The target was a DUF3828 domain-containing protein from Acinetobacter: MNFFYKSSLFATCLLISISSFSSDDLQINTIKEIYQLGKKLQQGDTLLQAYYDESLESAFHKLTVENAEDCPHMWYDSMWQSNDNEYNQKPSFTKVGQNLVRVKLAAYGNSSSKSVTYRLSCKSGVCKISDIIDINGSLKNQLVMQCQ

The starting binder was a 126-residue nanobody, numbered sequentially rather than by an antibody scheme: EVQLVESGGGVVQPGGSLRLSCAASGFTFSAEVMYWYRQAAGIERELIASIPSNGRGFYVDSVKGRFTISRDNSENTMYLQMNSLRAEDTGLYYCAKYNYLSDSPDFEFGDSDYVWGQGTLVTVSS

In silico complex, binder last:
């Protein structure tokens, strides 16, 4: 009886902590899965678009071909931070804030180290991308302003 | 309990077609990215196609234009339509899903990071 009472109280505290870490683990593991699949398929931003949440997808859909030429994010692959179809840089994954996962792409050959940060929107155990943030700023903000 | 059950495999001549099915249960199928893998004798399992929840199919180069992945979320079923089959397509075909609760830190995920069906055998021979 006392053993189960102690285990119950310990499990309650662990559940609170595990629930917090499980949310972060879900966000990190969502981004990890995308990168594993991208490496296996040799794909980048076309794959990422399948993971956009409704708000990012809607903003992306409103972009015209003419306005897209003014968007820095459209000139390179945001997932791999490259315009050379490079899928060999090794990613590492870090929580850097509420619903934010940073991917660091290790230097490889002549390619320097690079970073991209994903904002996630998670509902009912499923996470989708609500923004992509890098040295050129927020993709969502650019799309809402039609890259002007 | 997560269950994935493949069906539709068989023996077919080169140039023929097969349609594989994967019946899923024990999880929210409509929310998951689903995968087709195949394994030839003496070789590691290889990814051939994937379908995220939005229904957009992604393929490795060796099957592009010949295979079509699809899903019916109301039936909790994924499909692989295989056309223009070749001898090199012979193997055991698995459906899979990623285990989001996996504790693996490695970028190169192993078989233990997925939930697998039992597989369905496809034999392409004359």

The site lay mostly on target helices. The binder's CDR2 rested against a largely nonpolar patch of Leu37, Leu41, Leu47 and Ala50, while CDR3 covered a more polar stretch that included Asn29, Lys32, Glu33 and Gln36. CDR1 reached the target's Glu33, Tyr51 and Val126, and framework residues met its Lys40. All structures and outcomes here were computed rather than measured, so every verdict on binding is a prediction from a modeled interface. Each mutant was built from, and compared with, the best design so far, called the working design.

Pro52Tyr, in CDR2, ranked lower than the starting design. The proline had packed against the target's Ala50, whereas the tyrosine mutant could not be placed with confidence. A compact, rigid residue may suit this spot better than a large aromatic ring.

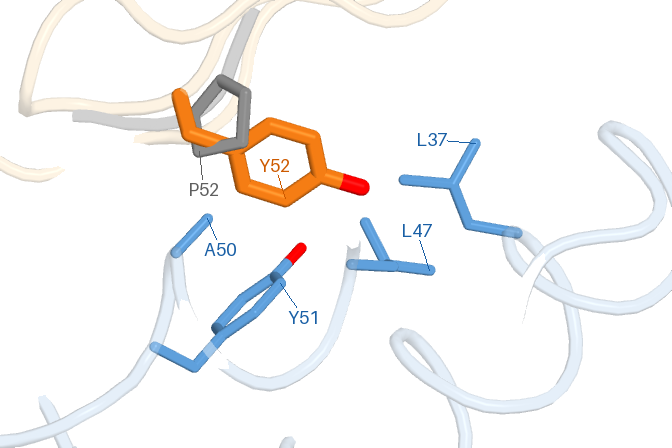
Pro52Tyr laid onto the earlier pose near target Ala50 and Tyr51, with the old side chain gray, the new one orange and target residues blue. Here and below, any dashes link polar atoms that lie close in one sampled model; the discussion ignores those that don't recur across predictions.

Tyr114Ser, in CDR3, was predicted to be damaging. The tyrosine had only grazed the target's Gln36 and Lys40, and the mutant gave no reliable pose. Such light contacts did not explain the loss, though the ring may have helped support the loop.

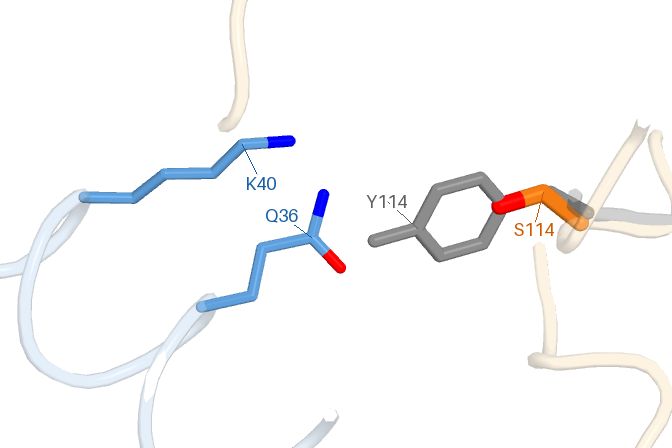
Tyr114Ser laid onto the earlier pose beside target Gln36 and Lys40.

Tyr59Ile ranked lower as well. This CDR2 tyrosine sat at the rim of the interface, just brushing the target's Leu41 and Gln43. Isoleucine offered a nonpolar side chain without the ring or hydroxyl, but its pose was too uncertain to interpret.

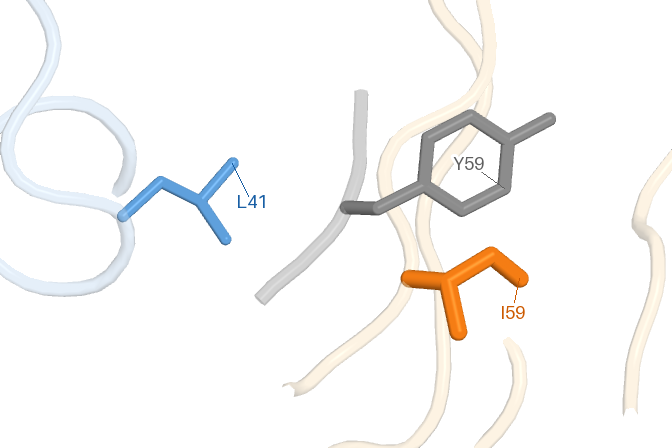
Tyr59Ile beside target Leu41.

Tyr59Arg also fell below the working design. A long, charged side chain replaced the ring near the target's nonpolar Leu41, and again no dependable pose emerged. The starting sequence remained the working design.

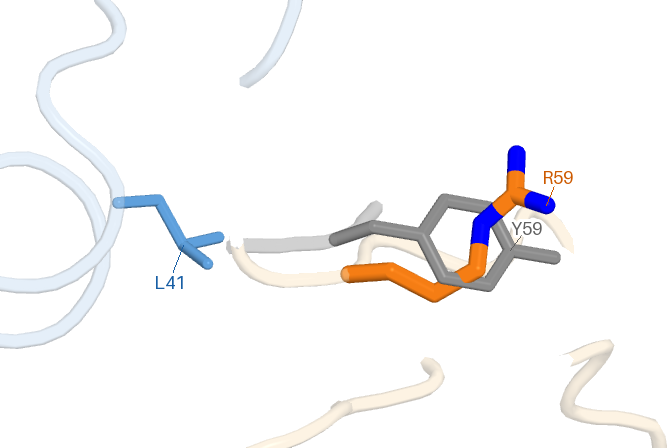
Tyr59Arg beside target Leu41.

Asp103Arg, in CDR3, ranked far higher and became the working design. The aspartate had made no lasting contact with the target, but arginine formed a salt bridge with its Asp25 and packed against its Phe21. Reversing the charge near an acidic residue probably drove the gain, with the long side chain supplying reach. Elsewhere, binder Ser53 gained a hydrogen bond to target Lys128, binder Tyr98 met target Asn29, and binder Ser104 gained a backbone hydrogen bond with target Lys32.

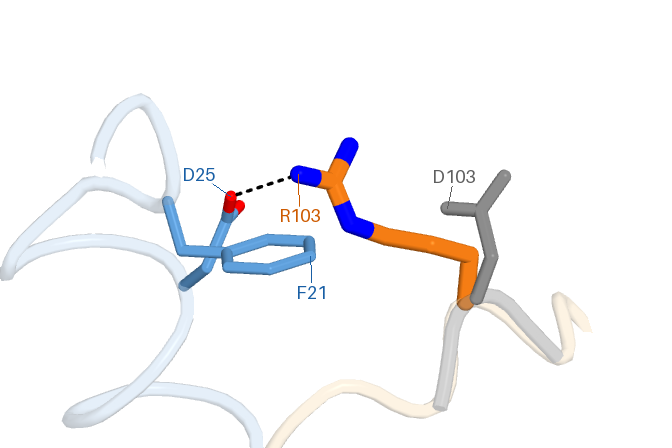
Asp103Arg with target Phe21 and Asp25.

Ser104Phe, next door, was predicted to be damaging. The backbone hydrogen bond with the target's Lys32 survived, so the contacts gave no clear cause. The ring found no partner on the target and may simply have left nonpolar surface exposed.

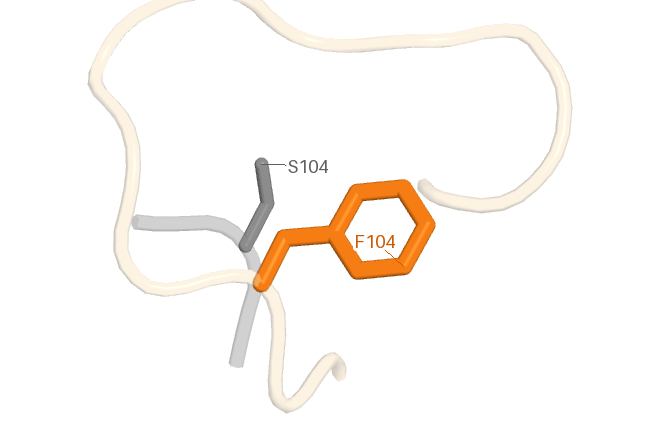
Ser104Phe, with no target residue close enough to draw.

Phe107Gln and Phe109Tyr, made together in CDR3, ranked far lower. Phe107 had lain against the target's Tyr35, Gln36, Lys39, Pro91 and Phe93, and Phe109 against its Lys32, Glu33 and Gln36. The double mutant had no trustworthy pose. Losing the broad aromatic packing at position 107 was a plausible cause, but the effects of the two edits could not be separated.

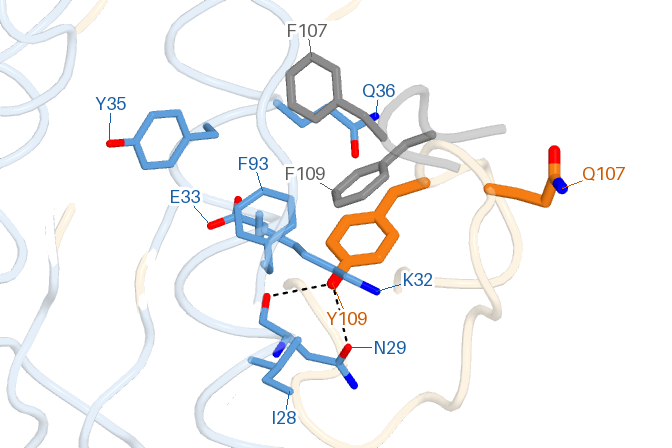
Phe107Gln and Phe109Tyr among target Lys32, Glu33, Tyr35, Gln36 and Phe93.

Another CDR3 pair, Leu101Phe and Glu108Arg, was predicted to be severely damaging. Leu101 had rested on the target's Phe21, while Glu108 had only skimmed its Gln36 and Lys39. The mutant could not be positioned reliably. Crowding at position 101, a positive charge near target Lys39, or both might have been responsible.

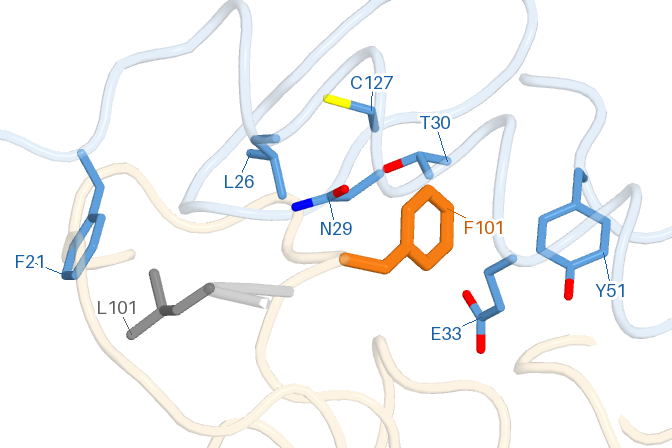
Leu101Phe laid onto the earlier pose near target Phe21, Leu26 and Asn29.

Arg103Ser ranked lower. The salt bridge to the target's Asp25 and the packing on its Phe21 disappeared, and serine made no steady contact in their place. This suggested that arginine contributed through its own interactions, beyond merely removing the original negative charge, and it stayed in the working design.

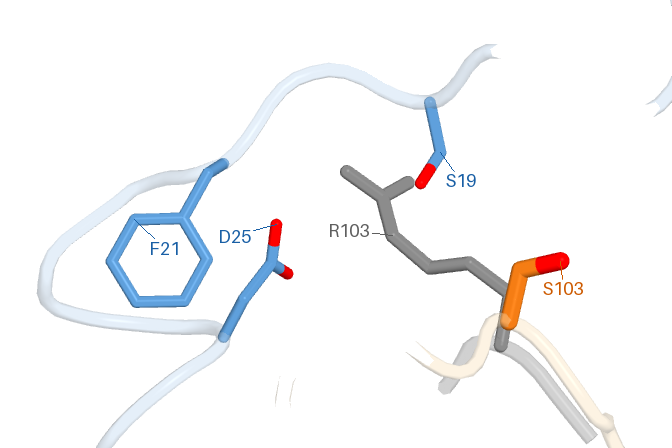
Arg103Ser with target Ser19, Phe21 and Asp25.

With Asn54Tyr, in CDR2, the design ranked far lower. Tyrosine kept the asparagine's contact with the target's Ala50 and also reached its Lys128. However, binder Ser53 lost its hydrogen bond to that lysine, and binder Tyr100 and Phe109 no longer packed against target Glu33. The added contact seemed to come at the cost of the wider fit.

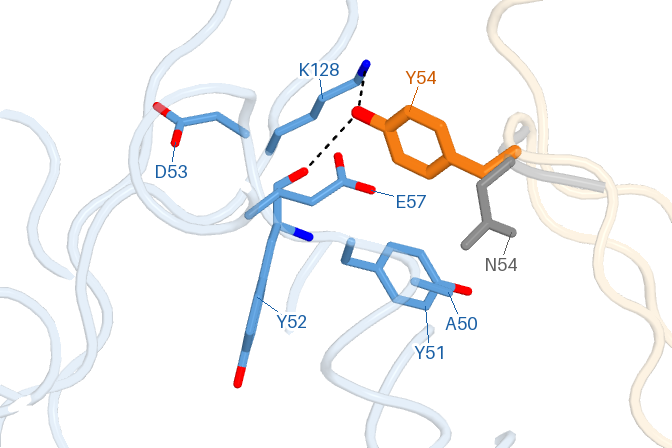
Asn54Tyr near target Ala50, Tyr51 and Lys128.

Phe107Tyr was predicted to be tolerated, ranking about level with the working design. The ring kept its packing partners and added the target's Lys90, and the tyrosine hydrogen-bonded to the backbone of target Tyr35 and Gln36. Binder Pro52 also picked up target Tyr51. The new bonds may only have repaid the cost of taking a hydroxyl out of water. Phenylalanine was retained.

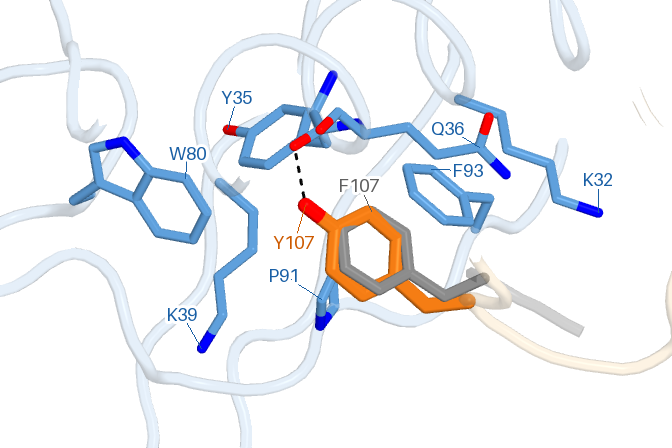
Phe107Tyr among target Tyr35, Gln36, Lys39, Pro91 and Phe93.

Asn54Leu was predicted to be strongly damaging. Where asparagine had sat against the target's Ala50, leucine yielded no convincing pose. Because the two residues are similar in size, the result pointed to a need for asparagine's polarity or shape.

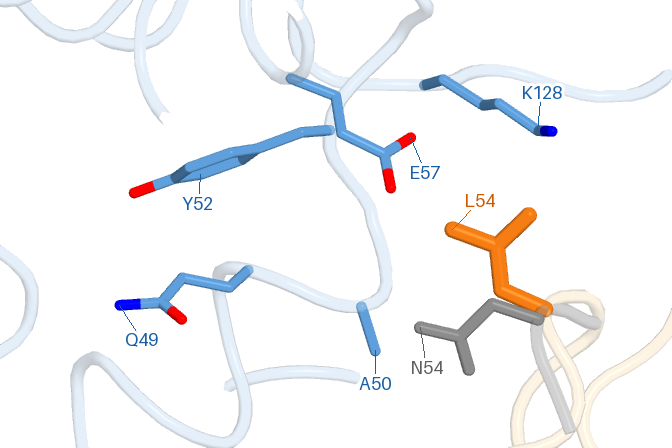
Asn54Leu near target Gln49, Ala50 and Lys128.

Asn54Trp ranked lower. Tryptophan kept the contact with the target's Ala50, hydrogen-bonded to its backbone, and spread onto target Tyr51, Val126 and Lys128. Meanwhile, binder Pro52 lost its hold on Ala50, and binder Ser53 its bond to Lys128. As with tyrosine, the ring appeared to displace its neighbors' interactions. Yet the largest replacement did the least harm, so bulk alone could not account for this position.

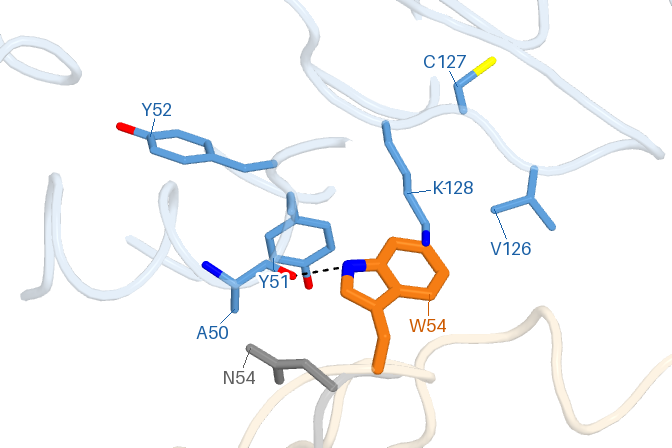
Asn54Trp near target Ala50, Tyr51, Val126 and Lys128.

Tyr59Leu came out below the working design. Both side chains made only glancing contact with the target's Leu41, leaving the drop unexplained by the interface. With isoleucine and arginine also disfavored here, the tyrosine may have mattered to the nanobody's own structure.

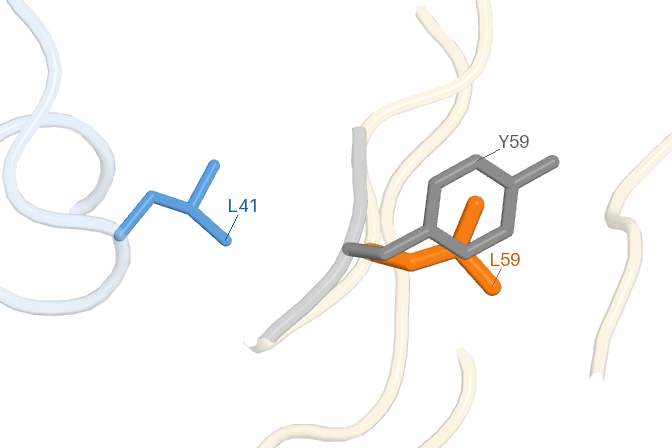
Tyr59Leu beside target Leu41.

Tyr98His, in CDR3, left the ranking essentially unchanged and was not carried forward. The smaller ring stayed against the target's Glu33 but no longer reached its Asn29. Binder Tyr100 lost its packing on Glu33, while binder Pro52 met target Tyr51 and binder Phe109 gained a backbone hydrogen bond with target Gln36. The gains and losses apparently offset each other.

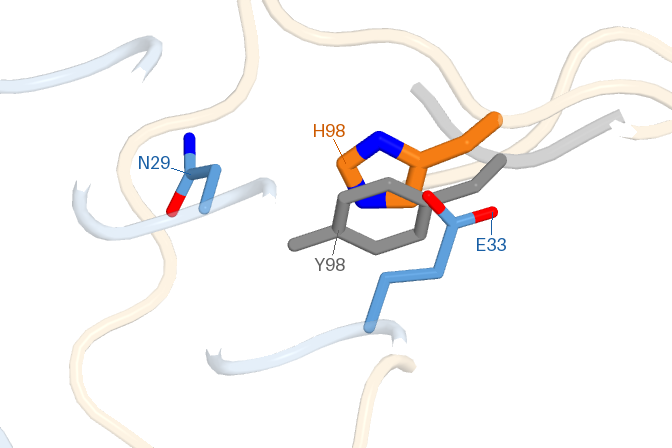
Tyr98His with target Asn29 and Glu33.

Ser53Asp in CDR2 and Ser104Thr in CDR3 were together predicted to be advantageous, and both entered the working design. At position 53, the hydrogen bond to the target's Lys128 became a salt bridge, while threonine preserved the backbone hydrogen bond with its Lys32. Packing was lost between binder Ala31 and target Val126, and between binder Phe109 and target Glu33. The new charge pair offered a plausible explanation, but neither edit was tested alone.

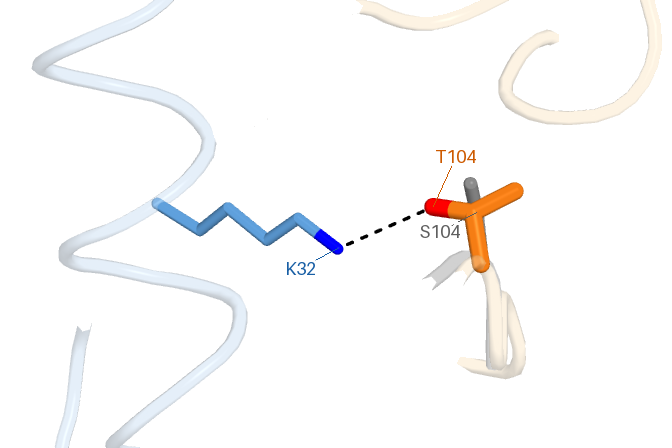
Ser104Thr beside target Lys32.

Val33Thr, in CDR1, ranked higher and was kept. Valine had packed against the target's Tyr51, and threonine, with nearly the same shape, hydrogen-bonded to it. Swapping a methyl for a hydroxyl probably gave that tyrosine a polar partner without demanding extra room. Farther off, binder Pro52 met Tyr51, binder Tyr98 hydrogen-bonded to target Asn29, and binder Asp113 formed a salt bridge with target Lys32 as Phe109 lost its packing on that lysine. These shifts may also have contributed.

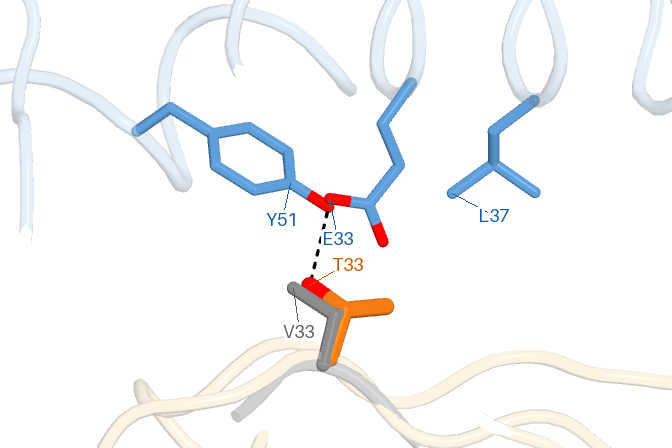
Val33Thr with target Glu33, Leu37 and Tyr51.

The best design overall carried Val33Thr, Ser53Asp, Asp103Arg and Ser104Thr. It ranked far higher than the start, and its interface was predicted with confidence. Its sequence was: EVQLVESGGGVVQPGGSLRLSCAASGFTFSAETMYWYRQAAGIERELIASIPDNGRGFYVDSVKGRFTISRDNSENTMYLQMNSLRAEDTGLYYCAKYNYLSRTPDFEFGDSDYVWGQGTLVTVSS

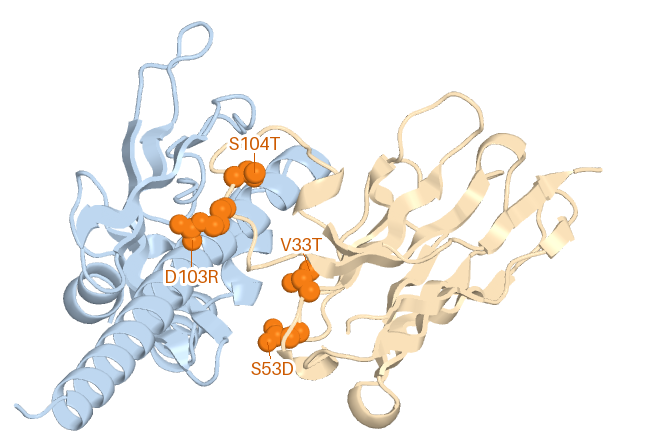
The final complex, with the target pale blue, the binder pale orange and side chains that differ from the start as orange spheres.

For this target, the predictions favored an aromatic core bordered by well-matched polar groups. Binder Phe58 covered the target's Leu41 and Leu47, binder Tyr35, Tyr98 and Tyr100 gathered around its Glu33, and Phe109 lay along its Gln36. At binder position 107, either phenylalanine or tyrosine suited the surface by target Pro91 and Phe93. Around that core, the preferred residues were arginine at 103 facing target Asp25 and threonine at 33 facing target Tyr51. Aspartate at 53, facing target Lys128, was favored in combination with threonine at 104.

The predictions argued for keeping the binder's Pro52, Asn54, Tyr59 and Tyr114, even where their contacts looked modest. They disfavored phenylalanine at 104, Phe107Gln paired with Phe109Tyr, and Leu101Phe paired with Glu108Arg. Designs that gave a target charge or hydroxyl a complementary partner fared better than those that added a large ring at the expense of neighboring contacts.